Student: The target is an outer membrane protein with a beta-barrel domain, from Bacteroidota: MKKAILLIFTVFSIQLQAQSKNTNNTDSLQNNQTSKWNFGLELDALPYATGGYFGAVWAGKNKWRGRALFADVNKPDFTTKDGFTNHHIKAYAVILDRFLKDNWKGWWIGGGPVYWKSNIQSDSSNATKDFNNFLLNGSLGYNFTIYKNIYISPWAGLSLKVSGTDEFTLDSKEYNLPLLNPEASVKFGISF

The starting design is a 63-residue minibinder: SAIEETARKLQSATDRAFKALRIVKRKGGGATNDEHRELYTASFEVALYMMLLAALIELAEAQ

This is the structural model for those sequences.
């Protein structure tokens, strides 16, 4: 129920913000303080909607934002190689973002290293295997300010497998992680 | 217009995402792969249509 309520607020806020942009062409008396340090916290909706967790902290200055994040993700079986199920990931990343406009609003592009600690199960037995991967992420998104220092950020990203222990045999079946791992979701954040 | 069409697609994807979420939460661990796929796919579309809408609005404002 609470997650559905958050999604409802997300849609309502987007519609209001889109409508406001079309009718309110007056400048914002925008605080042009990109030369000072800003900090923030972020959550991501999709991990929570699928039984996982996400958290990020960030600091930024002059259109550059650094994020440190962790996530606990249940990767859906339809994205998992046939013969395997219950791919569970603890993810850790450090991401550097560049905003195209001032004050942590609008488009941003990000990238950085990602580390996955995974467990996966054979779909034919209770056998499981732990493995790890190092990936490189590239992502982009858009920050909508919804109220004062609260923002919503739709985003999409792609993580490239660089290395890891994801090649193994489990229950007489060979596993490997896909080379490319796309993601998209909506983040919620607060800056101060 | 492209803005109106994108807004309609965003609303449809959002409705699908909420419907899928209610099903998955109601069933808990009993939700099927197809039900999880629908939640994931609809949520992905929400994010993509939001970004597309932002792009189209910015293009319109630049003119």
């Amino acid at each position: 129920m609470k997650k559905a309520i958050l999604l409802i607020f997300t849609v309502f806020s987007i519609q209001l913000q889109a409508q406001s942009k079309n009718t309110n062409n007056t400048d914002s008396l925008q605080n042009n303080q990109t030369s000072k340090w800003n900090f923030g916290l972020e959550l991501d909706a999709l991990p929570y909607a699928t039984g996982g967790y996400f958290g990020a902290v960030w600091a930024g200055k002059n259109k550059w934002r650094g994020r440190a994040l962790f996530a606990d993700v249940n990767k859906p079986d339809f994205t998992t190689k046939d013969g395997f199920t219950n791919h569970h990931i603890k993810a850790y990343a450090v991401i550097l973002d560049r905003f195209l406009k001032d004050n942590w609003k609008g488009w941003w592009i990000g990238g950085g290293p990602v580390y996955w600690k995974s467990n996966i199960q054979s779909d034919s037995s209770n056998a499981t295997k732990d493995f790890n991967n190092f990936l490189l992420n590239g992502s982009l998104g858009y920050n909508f300010t919804i109220y004062k220092n609260i923002y919503i950020s739709p985003w999409a990203g792609l993580s490239l497998k660089v290395s890891g222990t994801d090649e193994f045999t489990l229950d007489s079946k060979e596993y490997n992680l896909p080379l490319l791992n796309p993601e998209a979701s909506v983040k919620f954040g607060i800056s101060f | 217009s492209a803005i109106e069409e994108t807004a309609r697609k965003l609303q449809s994807a959002t409705d699908r995402a909420f419907k899928a979420l209610r099903i998955v939460k109601r069933k808990g661990g009993g939700a099927t792969n197809d039900e999880h796929r629908e939640l994931y796919t609809a949520s992905f579309e929400v994010a993509l249509y939001m970004m597309l809408l932002a792009a189209l609005i910015e293009l319109a404002e630049a003119q």

Where do they meet?

Tutor: Mostly along binder helix 2. Its Tyr40 lies against target Leu46, Pro76 and Phe78. Binder Phe44, Ala47, Met50, Met51 and Ala54 cover the target's strands, and Glu58 makes polar contacts further along. Helix 1 touches target Ala4 and Ala49. All structures and binding outcomes here are computed predictions, not measurements.

Student: What does p.Lys25Met do in binder helix 1?

Tutor: Predicted affinity falls. Lys25 has no stable partner, whereas methionine reaches target Ala49. Despite other added contacts, binder Met51 loses target Leu140, and binder Glu58 loses its salt bridge to target Lys101. Those losses may outweigh the gains.

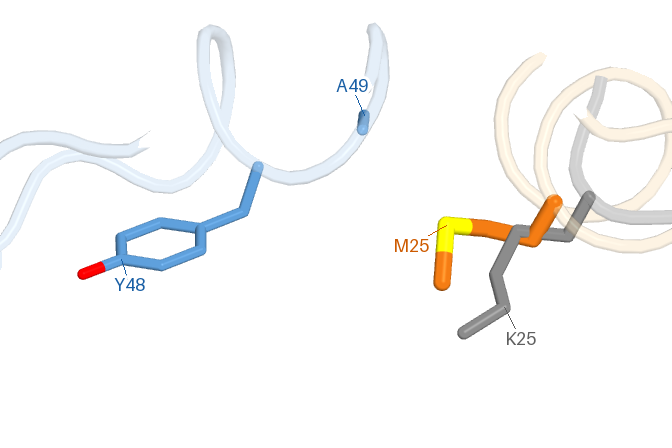
The p.Lys25Met site near target Tyr48 and Ala49, with the old side chain gray, the new orange and target residues blue. In every panel, a dashed line is a polar contact in that particular model; a bond that most other predictions lack is treated as absent in the text.

Student: And p.Tyr40Ile with p.Glu58Leu?

Tutor: Predicted affinity is far lower, and the binder cannot be placed reliably. The pair removes Tyr40's ring and the carboxylate that hydrogen-bonds to target Trp107 and Tyr142. Either loss could be responsible.

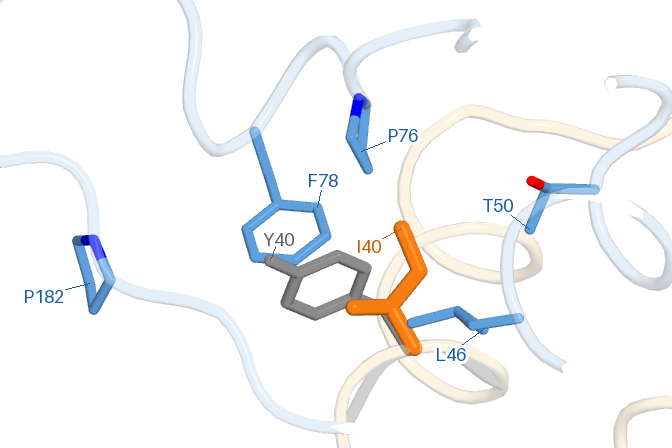
The p.Tyr40Ile change overlaid on the earlier pose, near target Leu46, Pro76 and Phe78.

Student: How about p.Lys25Glu with p.Leu39Ser?

Tutor: This scores below the start. Glu25 only grazes target Lys2, and serine gives up Leu39's faint contact with target Ala49 and Thr50. The binder moves, and its Met50 and Met51 lose target Phe144 and Leu140 respectively, which may explain the drop.

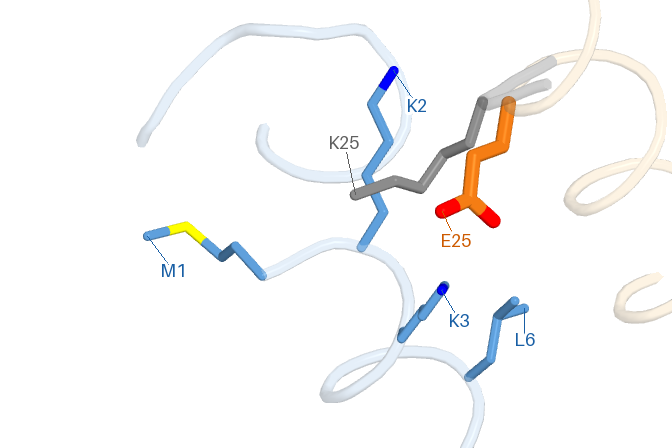
The p.Lys25Glu site beside target Lys2 and Leu6.

Student: What about p.Phe44Arg with p.Met51Arg?

Tutor: The variant is predicted to bind far more weakly, with no trustworthy placement. Phe44 ordinarily rests on target Glu183 and Ala184, and Met51 in a largely nonpolar patch including target Trp107, Pro154 and Trp155. Burying charge there is probably costly, though neither arginine is tested alone.

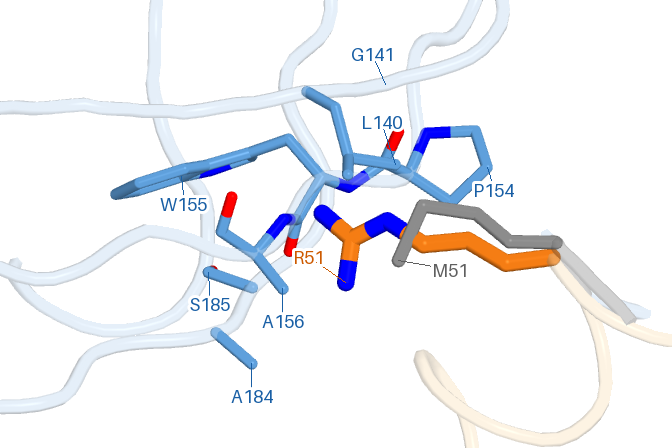
The p.Met51Arg change overlaid on the earlier pose, near target Leu140, Pro154 and Trp155.

Student: And p.Leu21Val with p.Asn33Thr?

Tutor: Predicted affinity is about the same. Although the binder repositions, valine keeps leucine's contact with target Ala49, and threonine loses only a glancing touch on target Asp77. The start remains the best design so far.

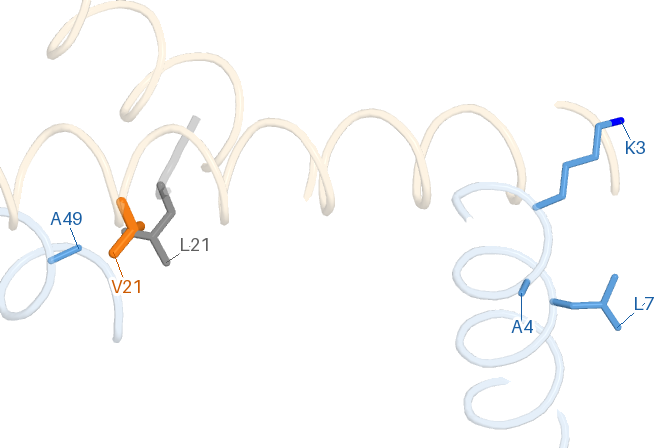
The p.Leu21Val site with target Ala4 and Ala49.

Student: What follows from p.Ile57Phe with p.Glu58Val?

Tutor: The calculation strongly disfavors it and leaves the pose uncertain. Ile57 has no lasting contact to lose, while valine cannot make Glu58's hydrogen bonds or salt bridge. That casts suspicion on position 58 without isolating it.

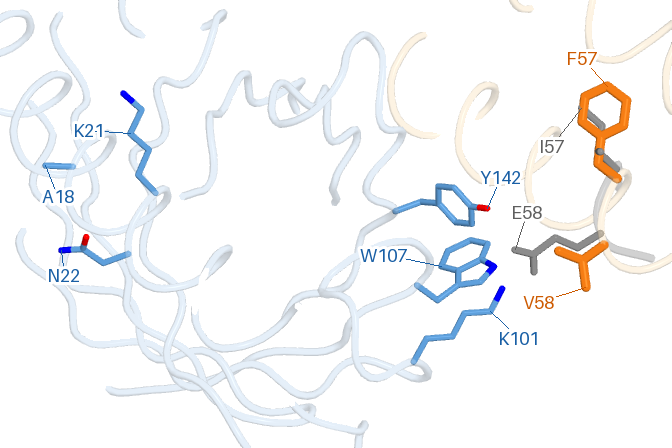
The p.Ile57Phe and p.Glu58Val sites with target Lys101, Trp107 and Tyr142.

Student: What does p.Ser43Asn do in helix 2?

Tutor: Predicted affinity rises. Serine merely brushes target Leu46, while asparagine rests against it and hydrogen-bonds to target Ser185. The longer amide seems to reach a polar partner that serine misses. The binder resettles, its Phe44 leaving target Glu183, and this change is carried forward.

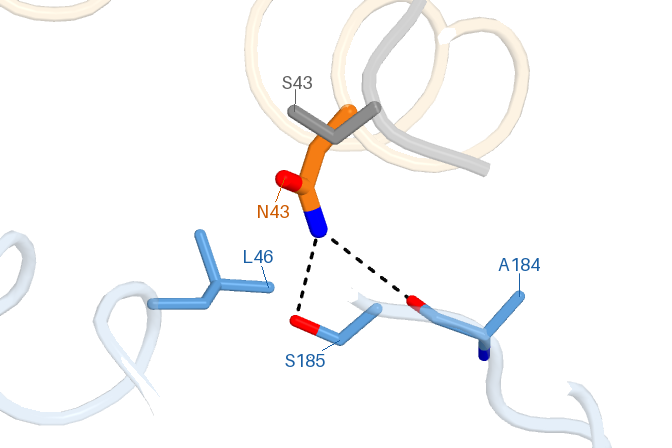
The p.Ser43Asn site with target Leu46, Ala184 and Ser185.

Student: On that background, what about p.Lys25Arg?

Tutor: It scores level with the best design so far. Lys25 now touches target Ala49, whereas arginine finds no consistent partner, so that contact appears to count for little. Lysine stays.

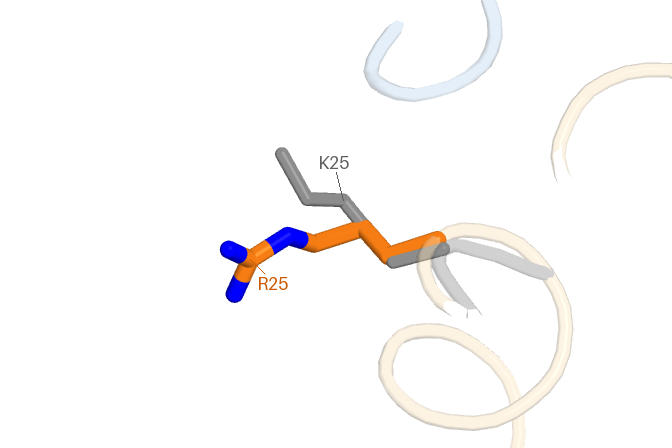
The p.Lys25Arg site, with the old binder overlaid on the new pose.

Student: And p.Tyr40His?

Tutor: Predicted affinity hardly moves. Histidine keeps target Pro76 and Phe78 but loses Leu46, suggesting that a smaller ring suffices against those two target rings. Tyrosine is retained.

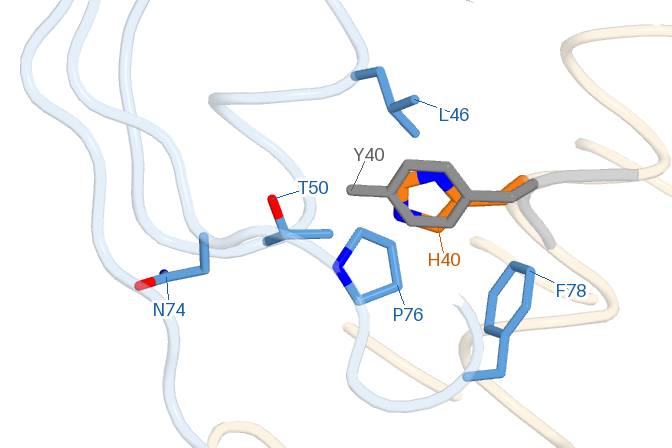
The p.Tyr40His site with target Leu46, Pro76 and Phe78.

Student: How does the round with p.Arg37Leu and p.Ile57Phe go?

Tutor: Predicted affinity is lower. Leucine touches target Phe78 as arginine does, and phenylalanine adds a contact with target Gln15. These contacts do not explain the decline.

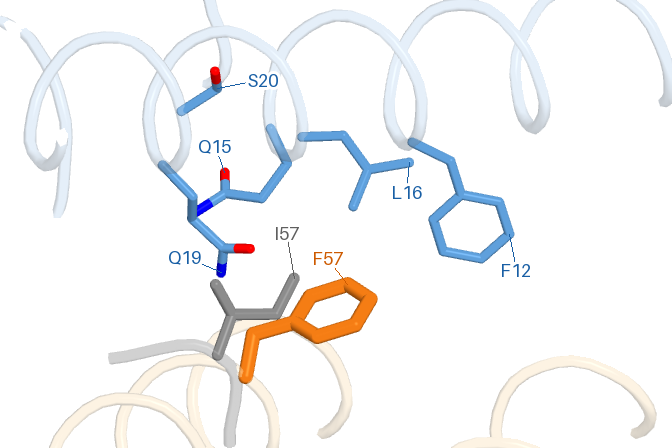
The p.Ile57Phe site with target Phe12, Gln15 and Leu16.

Student: What about p.Ile57Leu alone?

Tutor: The calculation has no clear preference, so isoleucine stays. Neither isomer holds onto the target. As the binder adjusts, its Phe44 regains target Glu183 and its Met51 loses target Gly141.

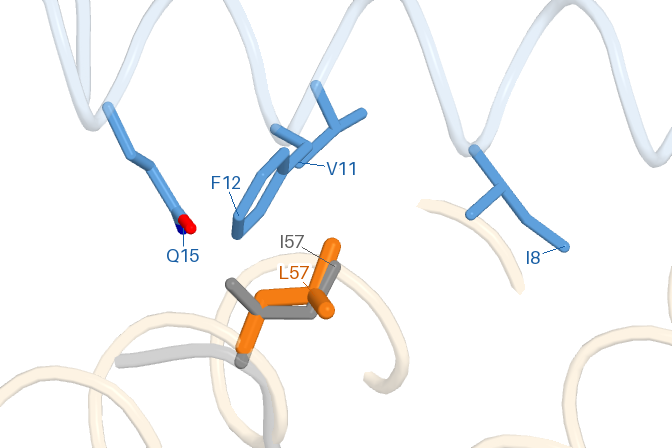
The p.Ile57Leu site near target Phe12 and Gln15, with the old binder overlaid on the new pose.

Student: And p.Leu21Thr with p.Phe44Ala?

Tutor: This is predicted to bind more tightly, and both changes are kept. Threonine preserves the contact with target Ala49, while alanine only skims target Ala184, where phenylalanine rests. In the altered pose, binder Lys25 hydrogen-bonds to the backbone of target Tyr48, and binder Ala47 reaches target Pro154. Less bulk may let the helices seat better, but neither change can take the credit alone.

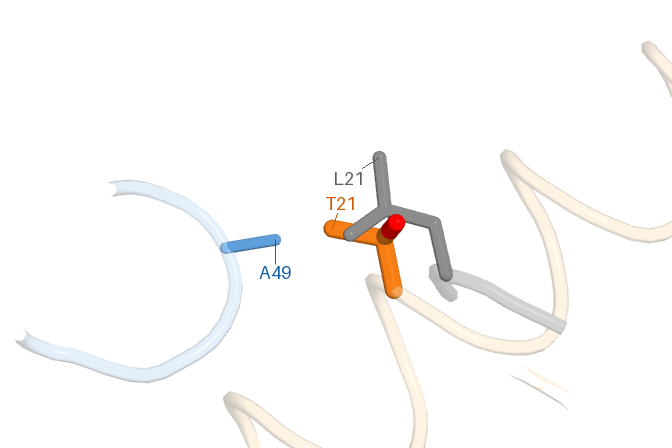
The p.Leu21Thr site beside target Ala49.

Student: What does p.Ala7Val do, early in helix 1?

Tutor: Predicted affinity is essentially unchanged, so alanine stays. Valine meets target Phe9 where alanine has no partner, and binder Ile57 picks up target Leu16. Extra nonpolar contact here apparently adds little.

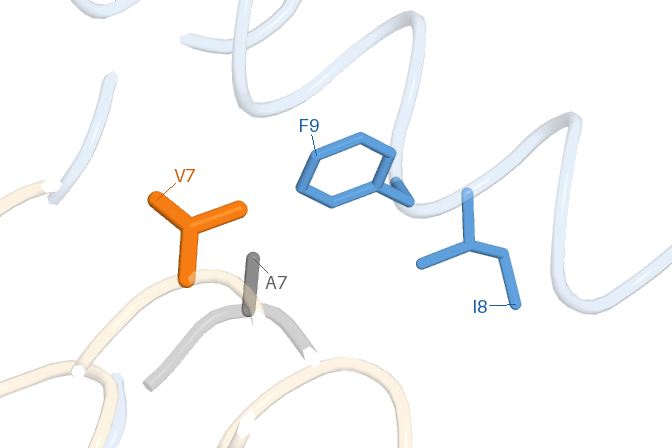
The p.Ala7Val site with target Ile8 and Phe9.

Student: And p.Ala47Arg with p.Glu58Leu?

Tutor: Predicted affinity falls steeply, and no dependable pose emerges. Ala47 fits against target Pro154, Ala184 and Ser185, probably leaving no room for arginine. Leucine also cannot replace Glu58's hydrogen bonds to target Trp107 and Tyr142. Either change, or both, could be the cause.

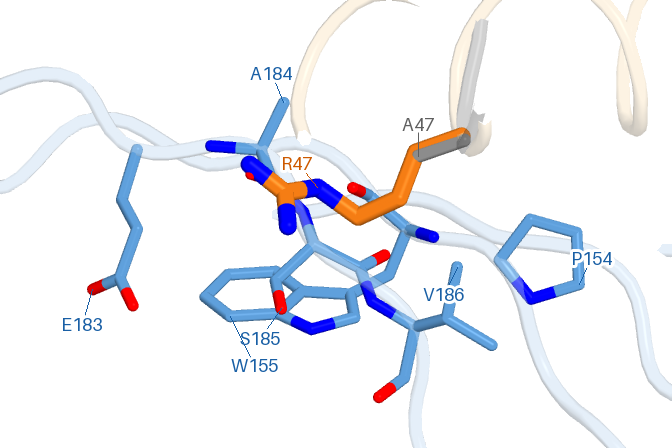
The p.Ala47Arg change overlaid on the earlier pose, near target Pro154, Ala184 and Ser185.

Student: How does p.His36Tyr fare in helix 2?

Tutor: It scores about the same and is not kept. Histidine contacts target Pro76 and Phe78, tyrosine only Phe78. Binder Lys25 and Asn43 also lose hydrogen bonds to the backbone of target Tyr48 and Ala184 respectively, so those bonds may be dispensable.

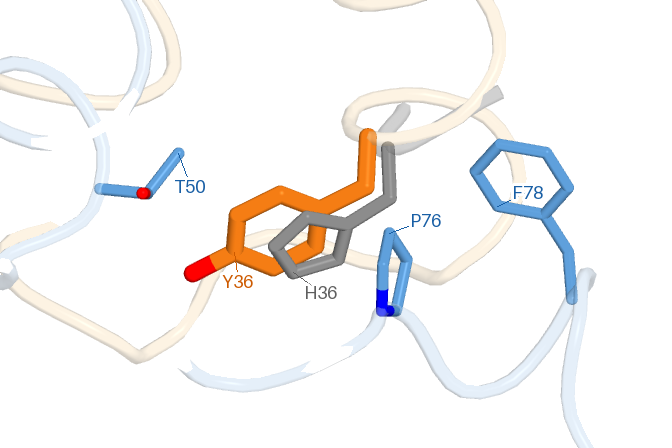
The p.His36Tyr site with target Pro76 and Phe78.

Student: And p.Asn33Tyr, one helical turn away?

Tutor: Predicted affinity holds steady, and asparagine stays. Both side chains lie against target Phe78, and tyrosine adds target Asp77. Binder Leu48 gains contact with target Ala184 while binder Asn43 loses its hydrogen bond there, perhaps an even trade.

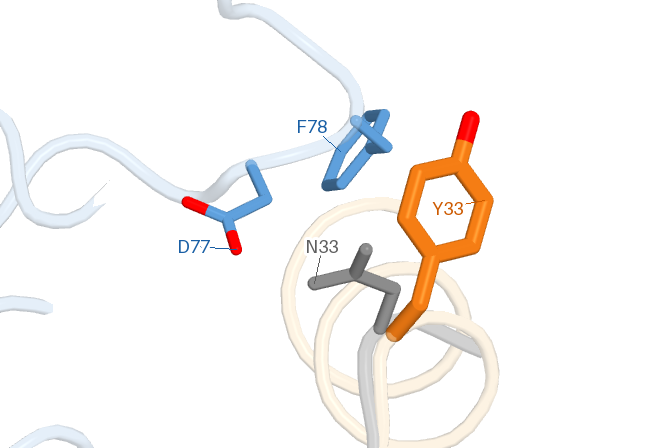
The p.Asn33Tyr site near target Asp77 and Phe78, with the old binder overlaid on the new pose.

Student: What about p.Gln11Leu in helix 1?

Tutor: It is neither favored nor disfavored by the calculation, and is not kept. Glutamine leans on target Ala4 and Ile5, but with leucine the binder moves and those contacts lapse, suggesting they contribute little.

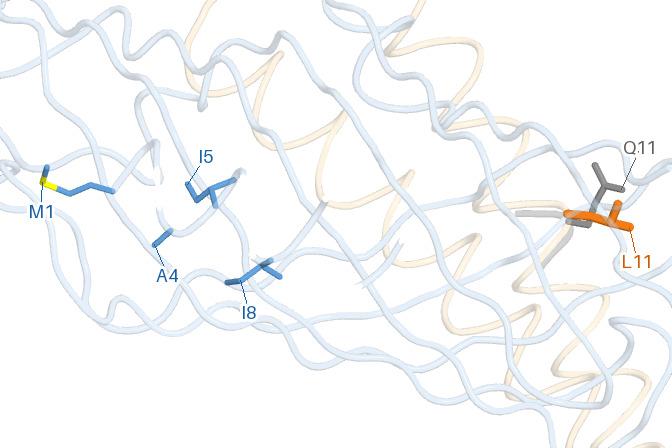
The p.Gln11Leu site with target Ala4, Ile5 and Ile8.

Student: Which design is best overall?

Tutor: The one carrying p.Leu21Thr, p.Ser43Asn and p.Phe44Ala, whose predicted affinity is far higher than the start's: SAIEETARKLQSATDRAFKATRIVKRKGGGATNDEHRELYTANAEVALYMMLLAALIELAEAQ

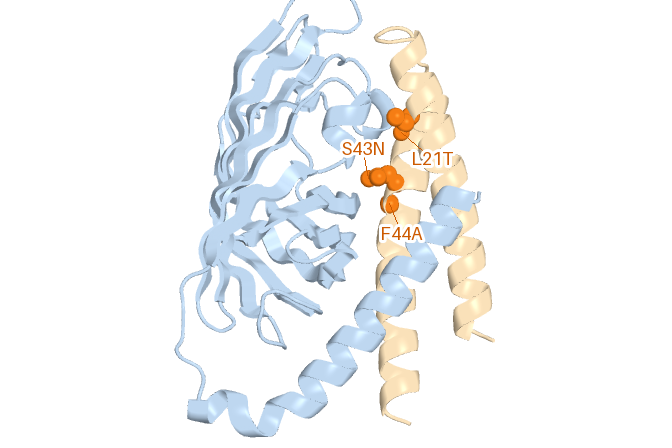
The whole complex, target pale blue and binder pale orange, with side chains that differ from the start as orange spheres.

Student: So what does this target want from a binder?

Tutor: The predictions favor helix 2 lying along the target's strands, with small side chains at binder positions 47 and 54 and flexible, nonpolar methionines at 50 and 51. They favor asparagine at 43, hydrogen-bonding to target Ser185, and the smaller pair Thr21 and Ala44. A ring at binder position 40, tyrosine or histidine, suits target Pro76 and Phe78, while binder Glu58 accepts hydrogen bonds from target Trp107 and Tyr142.

They argue against methionine at binder position 25, and against arginine at 44, 47 or 51 and nonpolar replacements for Glu58, although those latter warnings rest on paired changes. Added contacts at the edges, from binder positions 7 or 33, bring no clear predicted gain.